Biochemist: The target is a YbjN domain-containing protein from Lachnospiraceae, possibly just one domain of it: MFTRKEDRLLKTLNDFYDYVTSQGIDKNAIYEETGEGFAVVSFPERGEKDCIYNIAIVFYENDNDVEIYVRKPIKDFDELTLLRKLNSLNCEYTDVTFLVDENMLTVKSHLLSQGKLENVLIKMVSDVQLAQTEFIKI

The starting nanobody, numbered sequentially along its chain, is: QVQLVESGGGLVQAEGSLRLSCLVSGDLSIFLVIGWYRQAPGKQREFVARIIMNTRIQYADSVRGRFTISKDNSKKTLYLQMGSLQPEDTAVYYCRLGSSRVYWGQGTQVTVSS

The two are predicted to dock like this:
Amino acid sequence: MFTRKEDRLLKTLNDFYDYVTSQGIDKNAIYEETGEGFAVVSFPERGEKDCIYNIAIVFYENDNDVEIYVRKPIKDFDELTLLRKLNSLNCEYTDVTFLVDENMLTVKSHLLSQGKLENVLIKMVSDVQLAQTEFIKI
Amino acid sequence: QVQLVESGGGLVQAEGSLRLSCLVSGDLSIFLVIGWYRQAPGKQREFVARIIMNTRIQYADSVRGRFTISKDNSKKTLYLQMGSLQPEDTAVYYCRLGSSRVYWGQGTQVTVSS
Repeated sequence: MFTRKEDRLLKTLNDFYDYVTSQGIDKNAIYEETGEGFAVVSFPERGEKDCIYNIAIVFYENDNDVEIYVRKPIKDFDELTLLRKLNSLNCEYTDVTFLVDENMLTVKSHLLSQGKLENVLIKMVSDVQLAQTEFIKI
Repeated sequence: QVQLVESGGGLVQAEGSLRLSCLVSGDLSIFLVIGWYRQAPGKQREFVARIIMNTRIQYADSVRGRFTISKDNSKKTLYLQMGSLQPEDTAVYYCRLGSSRVYWGQGTQVTVSS
């Protein structure tokens, strides 16, 4: 018996791929991983001054929620200074979370319901712009 | 190139416990989905446990409540704590890490005797 969970994720993935490739993203640069009840897609994005960001989106079937991660490697940083800066940013911005996991600066957002795929993509673009604005200062 | 080294397998009696480790040559934070799979003789490789984006944990139904996945970023190690082991858990266990491509370990044998 074929599960309905895999059917919905596959359609969501296909719709996502159709959209991002229509916007010029190289399909061969997209990493995908799927499992029971989730799918992760990720791809690089070039920002200002040749900064490379990794965008990862996790689609969850059971809760219809979506997580968006815009990530940038960081090196040669003072941990206390960085954590204080990220805390300040988290006080300033209420719709995202700024974090560092080992050597990876991240803007994370969590959409509690996918709604339409368009809303996910709008938030992704907003998160990328925010990361470019704030991470370039670090 | 990322290298994965599994350890902690062996022979254990039913109802016993084992802790598997997967030592990674790089930072764990670069991986998007990390986890454990297993393959019993004559069967396809199957999912056991995973961590998605360092936040969500999933377990196969057959191991939920008995196995615990965790990681220690400072030690660059992924763990699988296996409790209440049964003969049906006998398999080669593989560490799997995904980022821009998938990395697999060579596996560690777990054998549970009745």

Structural biologist: Every structure and binding outcome here comes from prediction rather than measurement.

Biochemist: What happens to binding if we go with Thr55Trp in the nanobody?

Structural biologist: It is predicted to get much weaker. Thr55, in CDR2, only grazes the target's Glu67, Tyr69 and Lys108, and with tryptophan no reliable complex emerges. There may be too little room for a large ring. The starting design remains the incumbent.

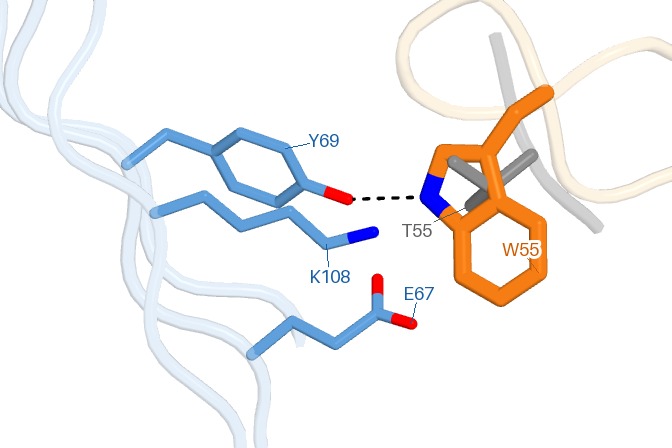
Thr55Trp near the target's Glu67, Tyr69 and Lys108, with the old side chain gray, the new one orange and target residues blue. In every panel, a dashed line is a polar contact in that particular model; only those that persist from model to model count as bonds in the text.

Biochemist: Tell me what Ser29Ala with Ser100Ile does to affinity.

Structural biologist: The pair sharply lowers predicted affinity and leaves no dependable binding mode. Ser29, in CDR1, hydrogen-bonds through its backbone to the target's Arg71 and Glu102, and through its side chain to Glu102. Ser100, in CDR3, merely brushes the target's Tyr31. Losing the Ser29 hydroxyl is a plausible cause, but neither mutation is tested alone.

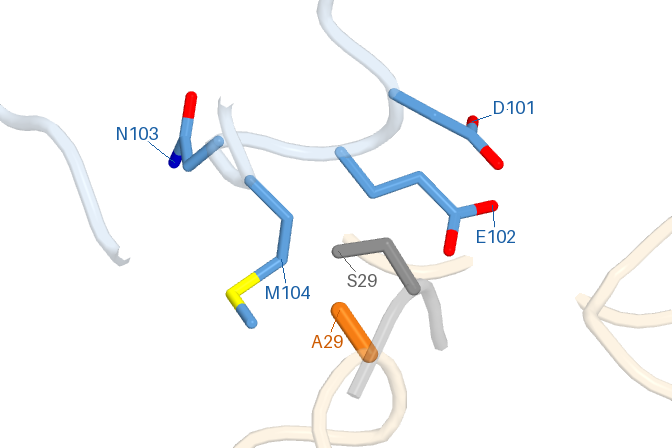
Ser29Ala beside the target's Asp101, Glu102, Asn103 and Met104.

Biochemist: Would you expect Val33Leu to help this binder engage the target?

Structural biologist: Yes, it should help, and it becomes the incumbent. Both side chains at this CDR1 position rest against the target's Glu33, Phe38 and Val40, so the longer leucine probably fills that largely hydrophobic patch better. The gain comes even though the binder's Arg56 loses its salt bridge to the target's Asp63.

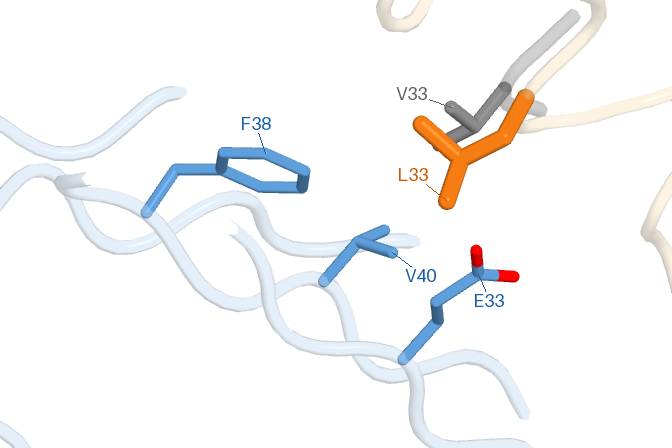
Val33Leu against the target's Glu33, Phe38 and Val40.

Biochemist: What happens if we then go with Leu33Tyr?

Structural biologist: Predicted binding gets far weaker, and the nanobody has no convincing placement. The space leucine occupies against the target's Glu33, Phe38 and Val40 may not admit a rigid aromatic ring. Leucine stays.

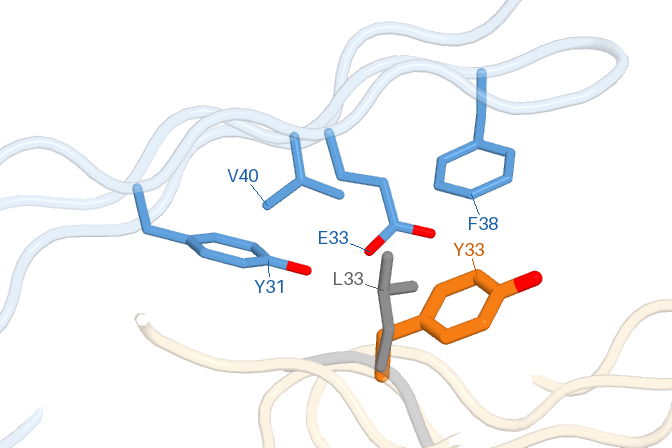
Leu33Tyr near the target's Tyr31, Glu33, Phe38 and Val40.

Biochemist: What does Ser100Asp do to affinity?

Structural biologist: It raises predicted affinity and joins the incumbent. Aspartate, like serine, only skims the target's Tyr31, while the binder's Met53 loses touch with the target's Val58. These contacts don't explain the gain.

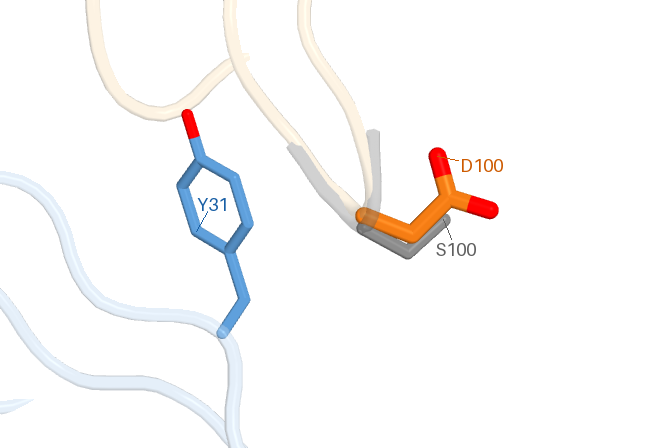
Ser100Asp beside the target's Tyr31.

Biochemist: Would you expect Asp27Gly with Thr55Ile to help?

Structural biologist: No, they should hinder engagement severely, with no trustworthy complex predicted. Asp27, in CDR1, lies against the target's Glu102 despite their like charges and hydrogen-bonds to its Asn103. Glycine removes that side chain, while isoleucine adds hydrophobic bulk near the target's Glu67 and Lys108. Either could be responsible.

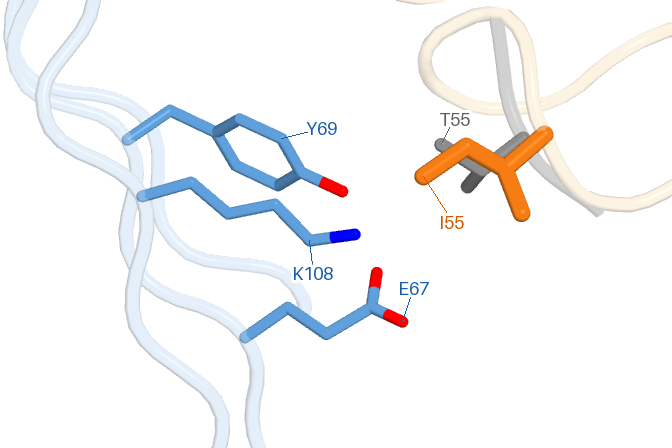
Thr55Ile near the target's Glu67, Tyr69 and Lys108.

Biochemist: What happens to binding with Asn54Gly and Gly98Ala?

Structural biologist: It improves in the prediction, and both are carried forward. In CDR2, glycine gives up Asn54's hydrogen bond to the target's Asp101 and makes no lasting contact. In CDR3, Gly98 hardly reaches the target's Tyr31 and Glu33, whereas alanine's methyl settles against Tyr31. The binder's Leu32 also gains contact with the target's Ser42. Closer packing may outweigh the lost bond, but I can't apportion the credit.

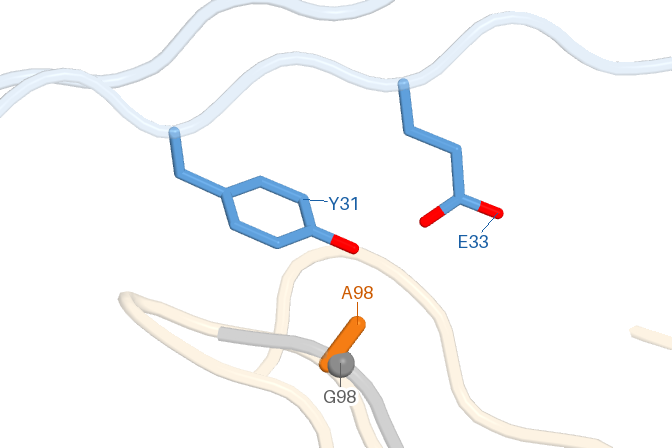
Gly98Ala beside the target's Tyr31 and Glu33.

Biochemist: Tell me what Met53Gln does to affinity.

Structural biologist: It lowers predicted affinity greatly. In the incumbent, this CDR2 methionine nestles against the target's Ala56, Val58, Tyr69 and Arg71. Glutamine loses Val58 but hydrogen-bonds to Arg71. Elsewhere, the binder's Lys71 gains a salt bridge to the target's Asp101, while its Leu28 and Ser29 lose hydrogen bonds to the loop bearing Asp101 and Glu102. I infer that a polar amide suits this largely nonpolar site poorly.

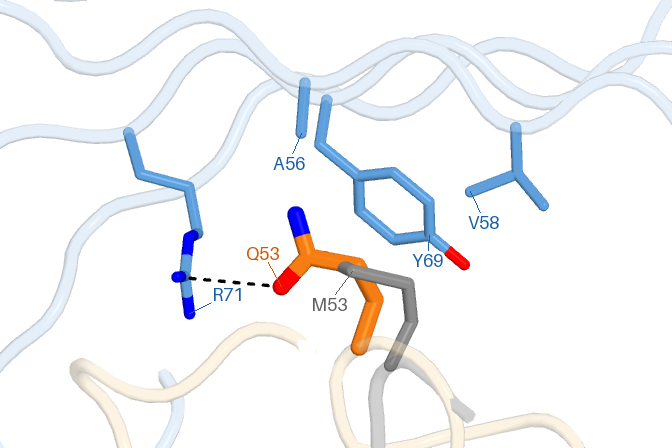
Met53Gln among the target's Ala56, Val58, Tyr69 and Arg71.

Biochemist: Would you expect Arg96Asn to help engagement?

Structural biologist: No, it should hinder it badly. Arg96, in CDR3, forms a salt bridge with the target's Glu33, and the short, neutral asparagine finds no steady partner. The binder's Ala98 now touches Glu33, but that apparently cannot replace the charge pairing.

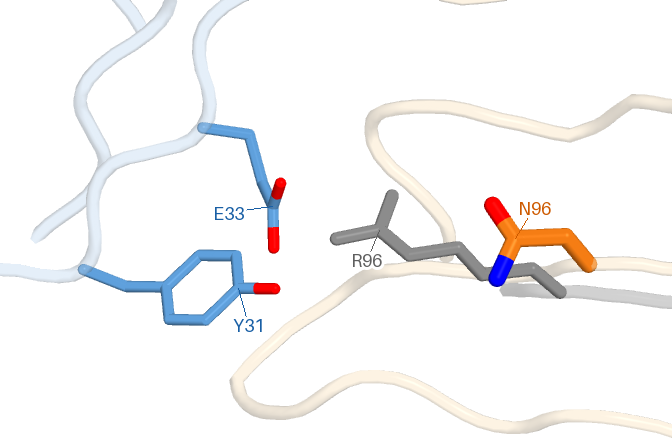
Arg96Asn near the target's Tyr31 and Glu33.

Biochemist: What if we go with Leu33Glu?

Structural biologist: Modelled binding gets much weaker, with no credible arrangement of the pair. A carboxylate would replace leucine against the target's hydrophobic Phe38 and Val40 and beside its negative Glu33, probably bringing both a burial cost and repulsion.

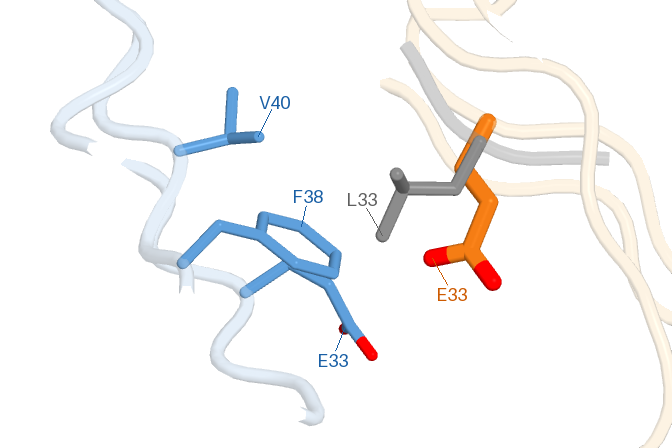
Leu33Glu near the target's Glu33, Phe38 and Val40.

Biochemist: What do Leu28Tyr and Ile52Leu do to affinity?

Structural biologist: Together they cut predicted affinity steeply. In CDR1, Leu28's backbone hydrogen bond to the target's Glu102 dwindles to a glancing contact with tyrosine. In CDR2, Leu52 keeps the target's Phe38 but trades Val58 for Tyr60. The binder's Asp27 lets go of Glu102 and Asn103, although its Ile30, Phe31 and Lys71 gain contacts. CDR1 seems to sit differently, and either mutation could be the cause.

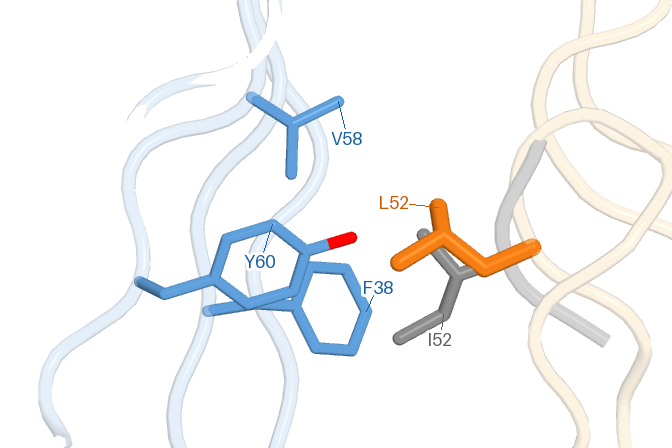
Ile52Leu among the target's Phe38, Val58 and Tyr60.

Biochemist: Would you expect Leu28Phe with Leu33Tyr to help?

Structural biologist: No, they should strongly hinder engagement, and no reliable complex forms. Leu28's backbone bond to the target's Glu102 and Leu33's packing around its Phe38 are both at stake. Tyr33 alone is already very damaging in the predictions, so this says little about Phe28.

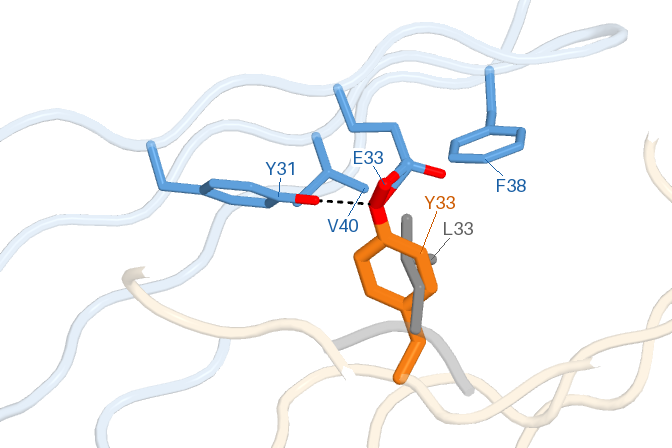
Leu33Tyr by the target's Tyr31, Glu33, Phe38 and Val40.

Biochemist: What happens to binding with Ser29Gly and Leu33Phe?

Structural biologist: It is predicted to weaken drastically, leaving the placement uncertain. Ser29 hydrogen-bonds to the target's Arg71, Asp101 and Glu102, and glycine removes its hydroxyl and may loosen the loop. Phenylalanine may crowd leucine's site, as tyrosine seems to. This round cannot separate the effects.

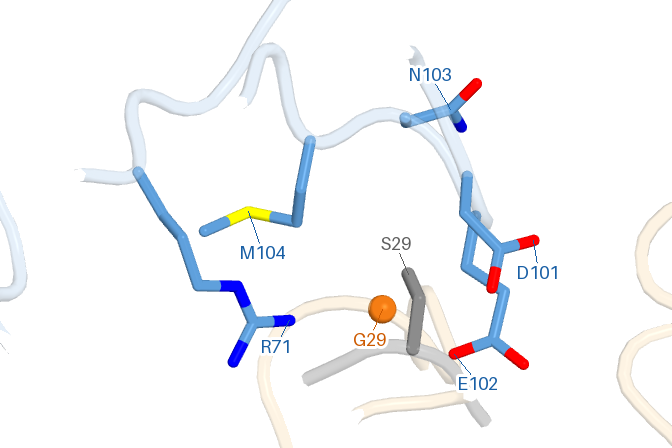
Ser29Gly near the target's Arg71, Asp101, Glu102, Asn103 and Met104.

Biochemist: Tell me what Asp27Asn does to affinity.

Structural biologist: It lowers predicted affinity. Neutralizing a charge beside the target's Glu102 sounds helpful, but asparagine holds neither Glu102 nor Asn103, and the binder's Leu28 and Ser29 lose their hydrogen bonds to Glu102. Aspartate may help position this stretch of CDR1.

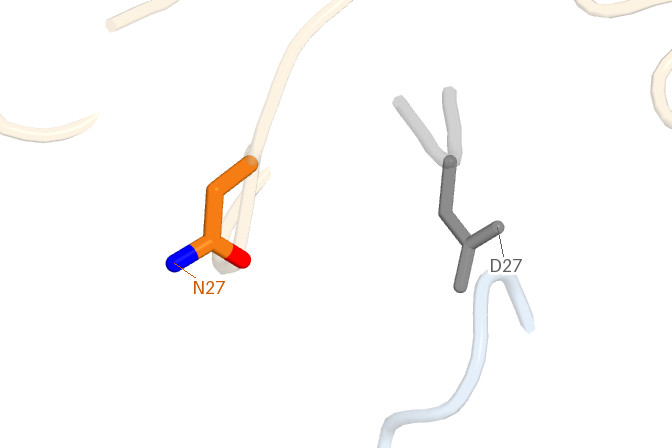
Asp27Asn, with the old binder laid onto the new pose and no target residue close enough to draw.

Biochemist: Would you expect Ile52Met with Arg56Glu to help?

Structural biologist: No, they should hinder engagement greatly. Methionine keeps isoleucine's contacts with the target's Phe38 and Val58. Arg56, in CDR2, lies on the target's Tyr60 and forms salt bridges with Asp65 and Glu67. Glutamate loses these and faces Glu67's like charge, though it pairs with the target's Lys108. The binder's Lys71 gains a salt bridge to Asp101, while its Asp27 and Leu28 slip from Glu102. I suspect the charge reversal, but it isn't isolated.

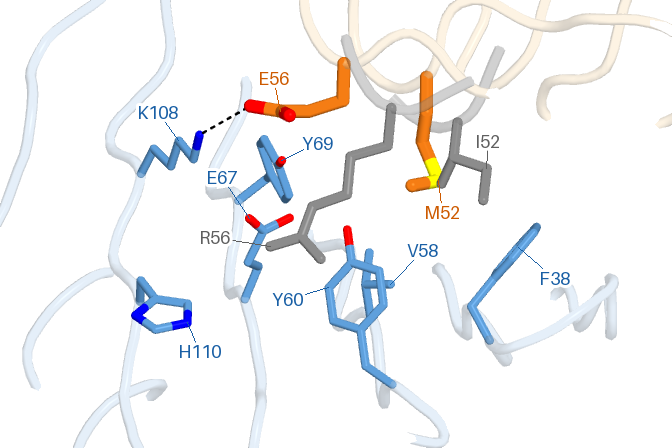
Arg56Glu and Ile52Met near the target's Phe38, Val58, Tyr60, Glu67 and Lys108.

Biochemist: What happens if we go with Phe31Tyr and Leu33Val?

Structural biologist: Predicted binding gets weaker. Either ring at CDR1 position 31 only brushes the target's Arg71, while valine keeps Glu33 and Phe38 but no longer reaches Val40. That fits the earlier preference for leucine, though Tyr31 in the binder may contribute.

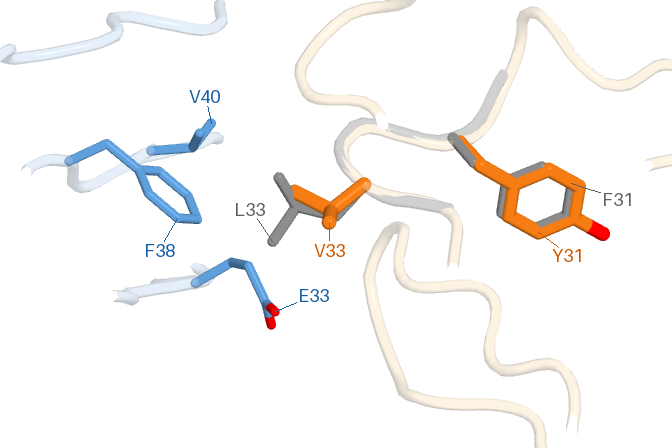
Leu33Val and Phe31Tyr, with the target's Glu33, Phe38 and Val40.

Biochemist: Which design comes out best overall?

Structural biologist: The incumbent carrying Val33Leu, Asn54Gly, Gly98Ala and Ser100Asp is predicted to bind far better than the start, with a confidently modelled interface. Its sequence is: QVQLVESGGGLVQAEGSLRLSCLVSGDLSIFLLIGWYRQAPGKQREFVARIIMGTRIQYADSVRGRFTISKDNSKKTLYLQMGSLQPEDTAVYYCRLASDRVYWGQGTQVTVSS

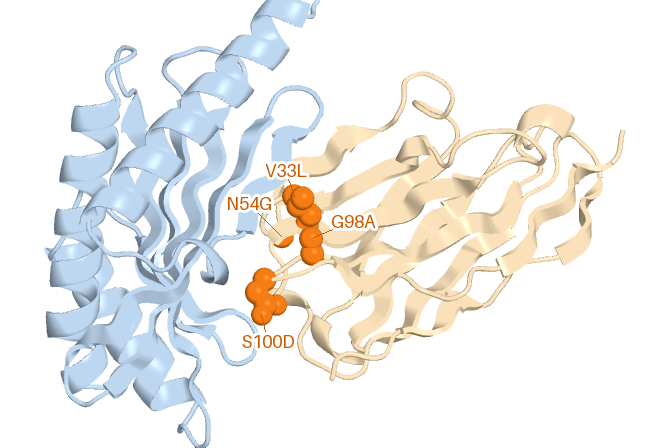
The final complex, with the target pale blue, the binder pale orange and side chains that differ from the start as orange spheres.

Biochemist: What does this target want from a binder?

Structural biologist: The predictions favor nonpolar side chains fitted to its strands: Leu33 against the target's Phe38 and Val40, Ile52 against Phe38 and Val58, Met53 by Ala56 and Tyr69, and Leu32 and Ala98 against Tyr31. They favor positive charges opposite its acidic residues, with Arg96 at Glu33 and Arg56 at Asp65 and Glu67. The binder's Asp27, Leu28 backbone and Ser29 supply hydrogen bonds to the target loop around Glu102. Support for Leu28, Ser29, Ile52, Arg56 and Ala98 comes from contacts and paired mutations, and for Leu32 from contacts alone.

The predictions argue against tyrosine or glutamate at binder position 33, glutamine at 53, tryptophan at 55, and asparagine at 27 or 96.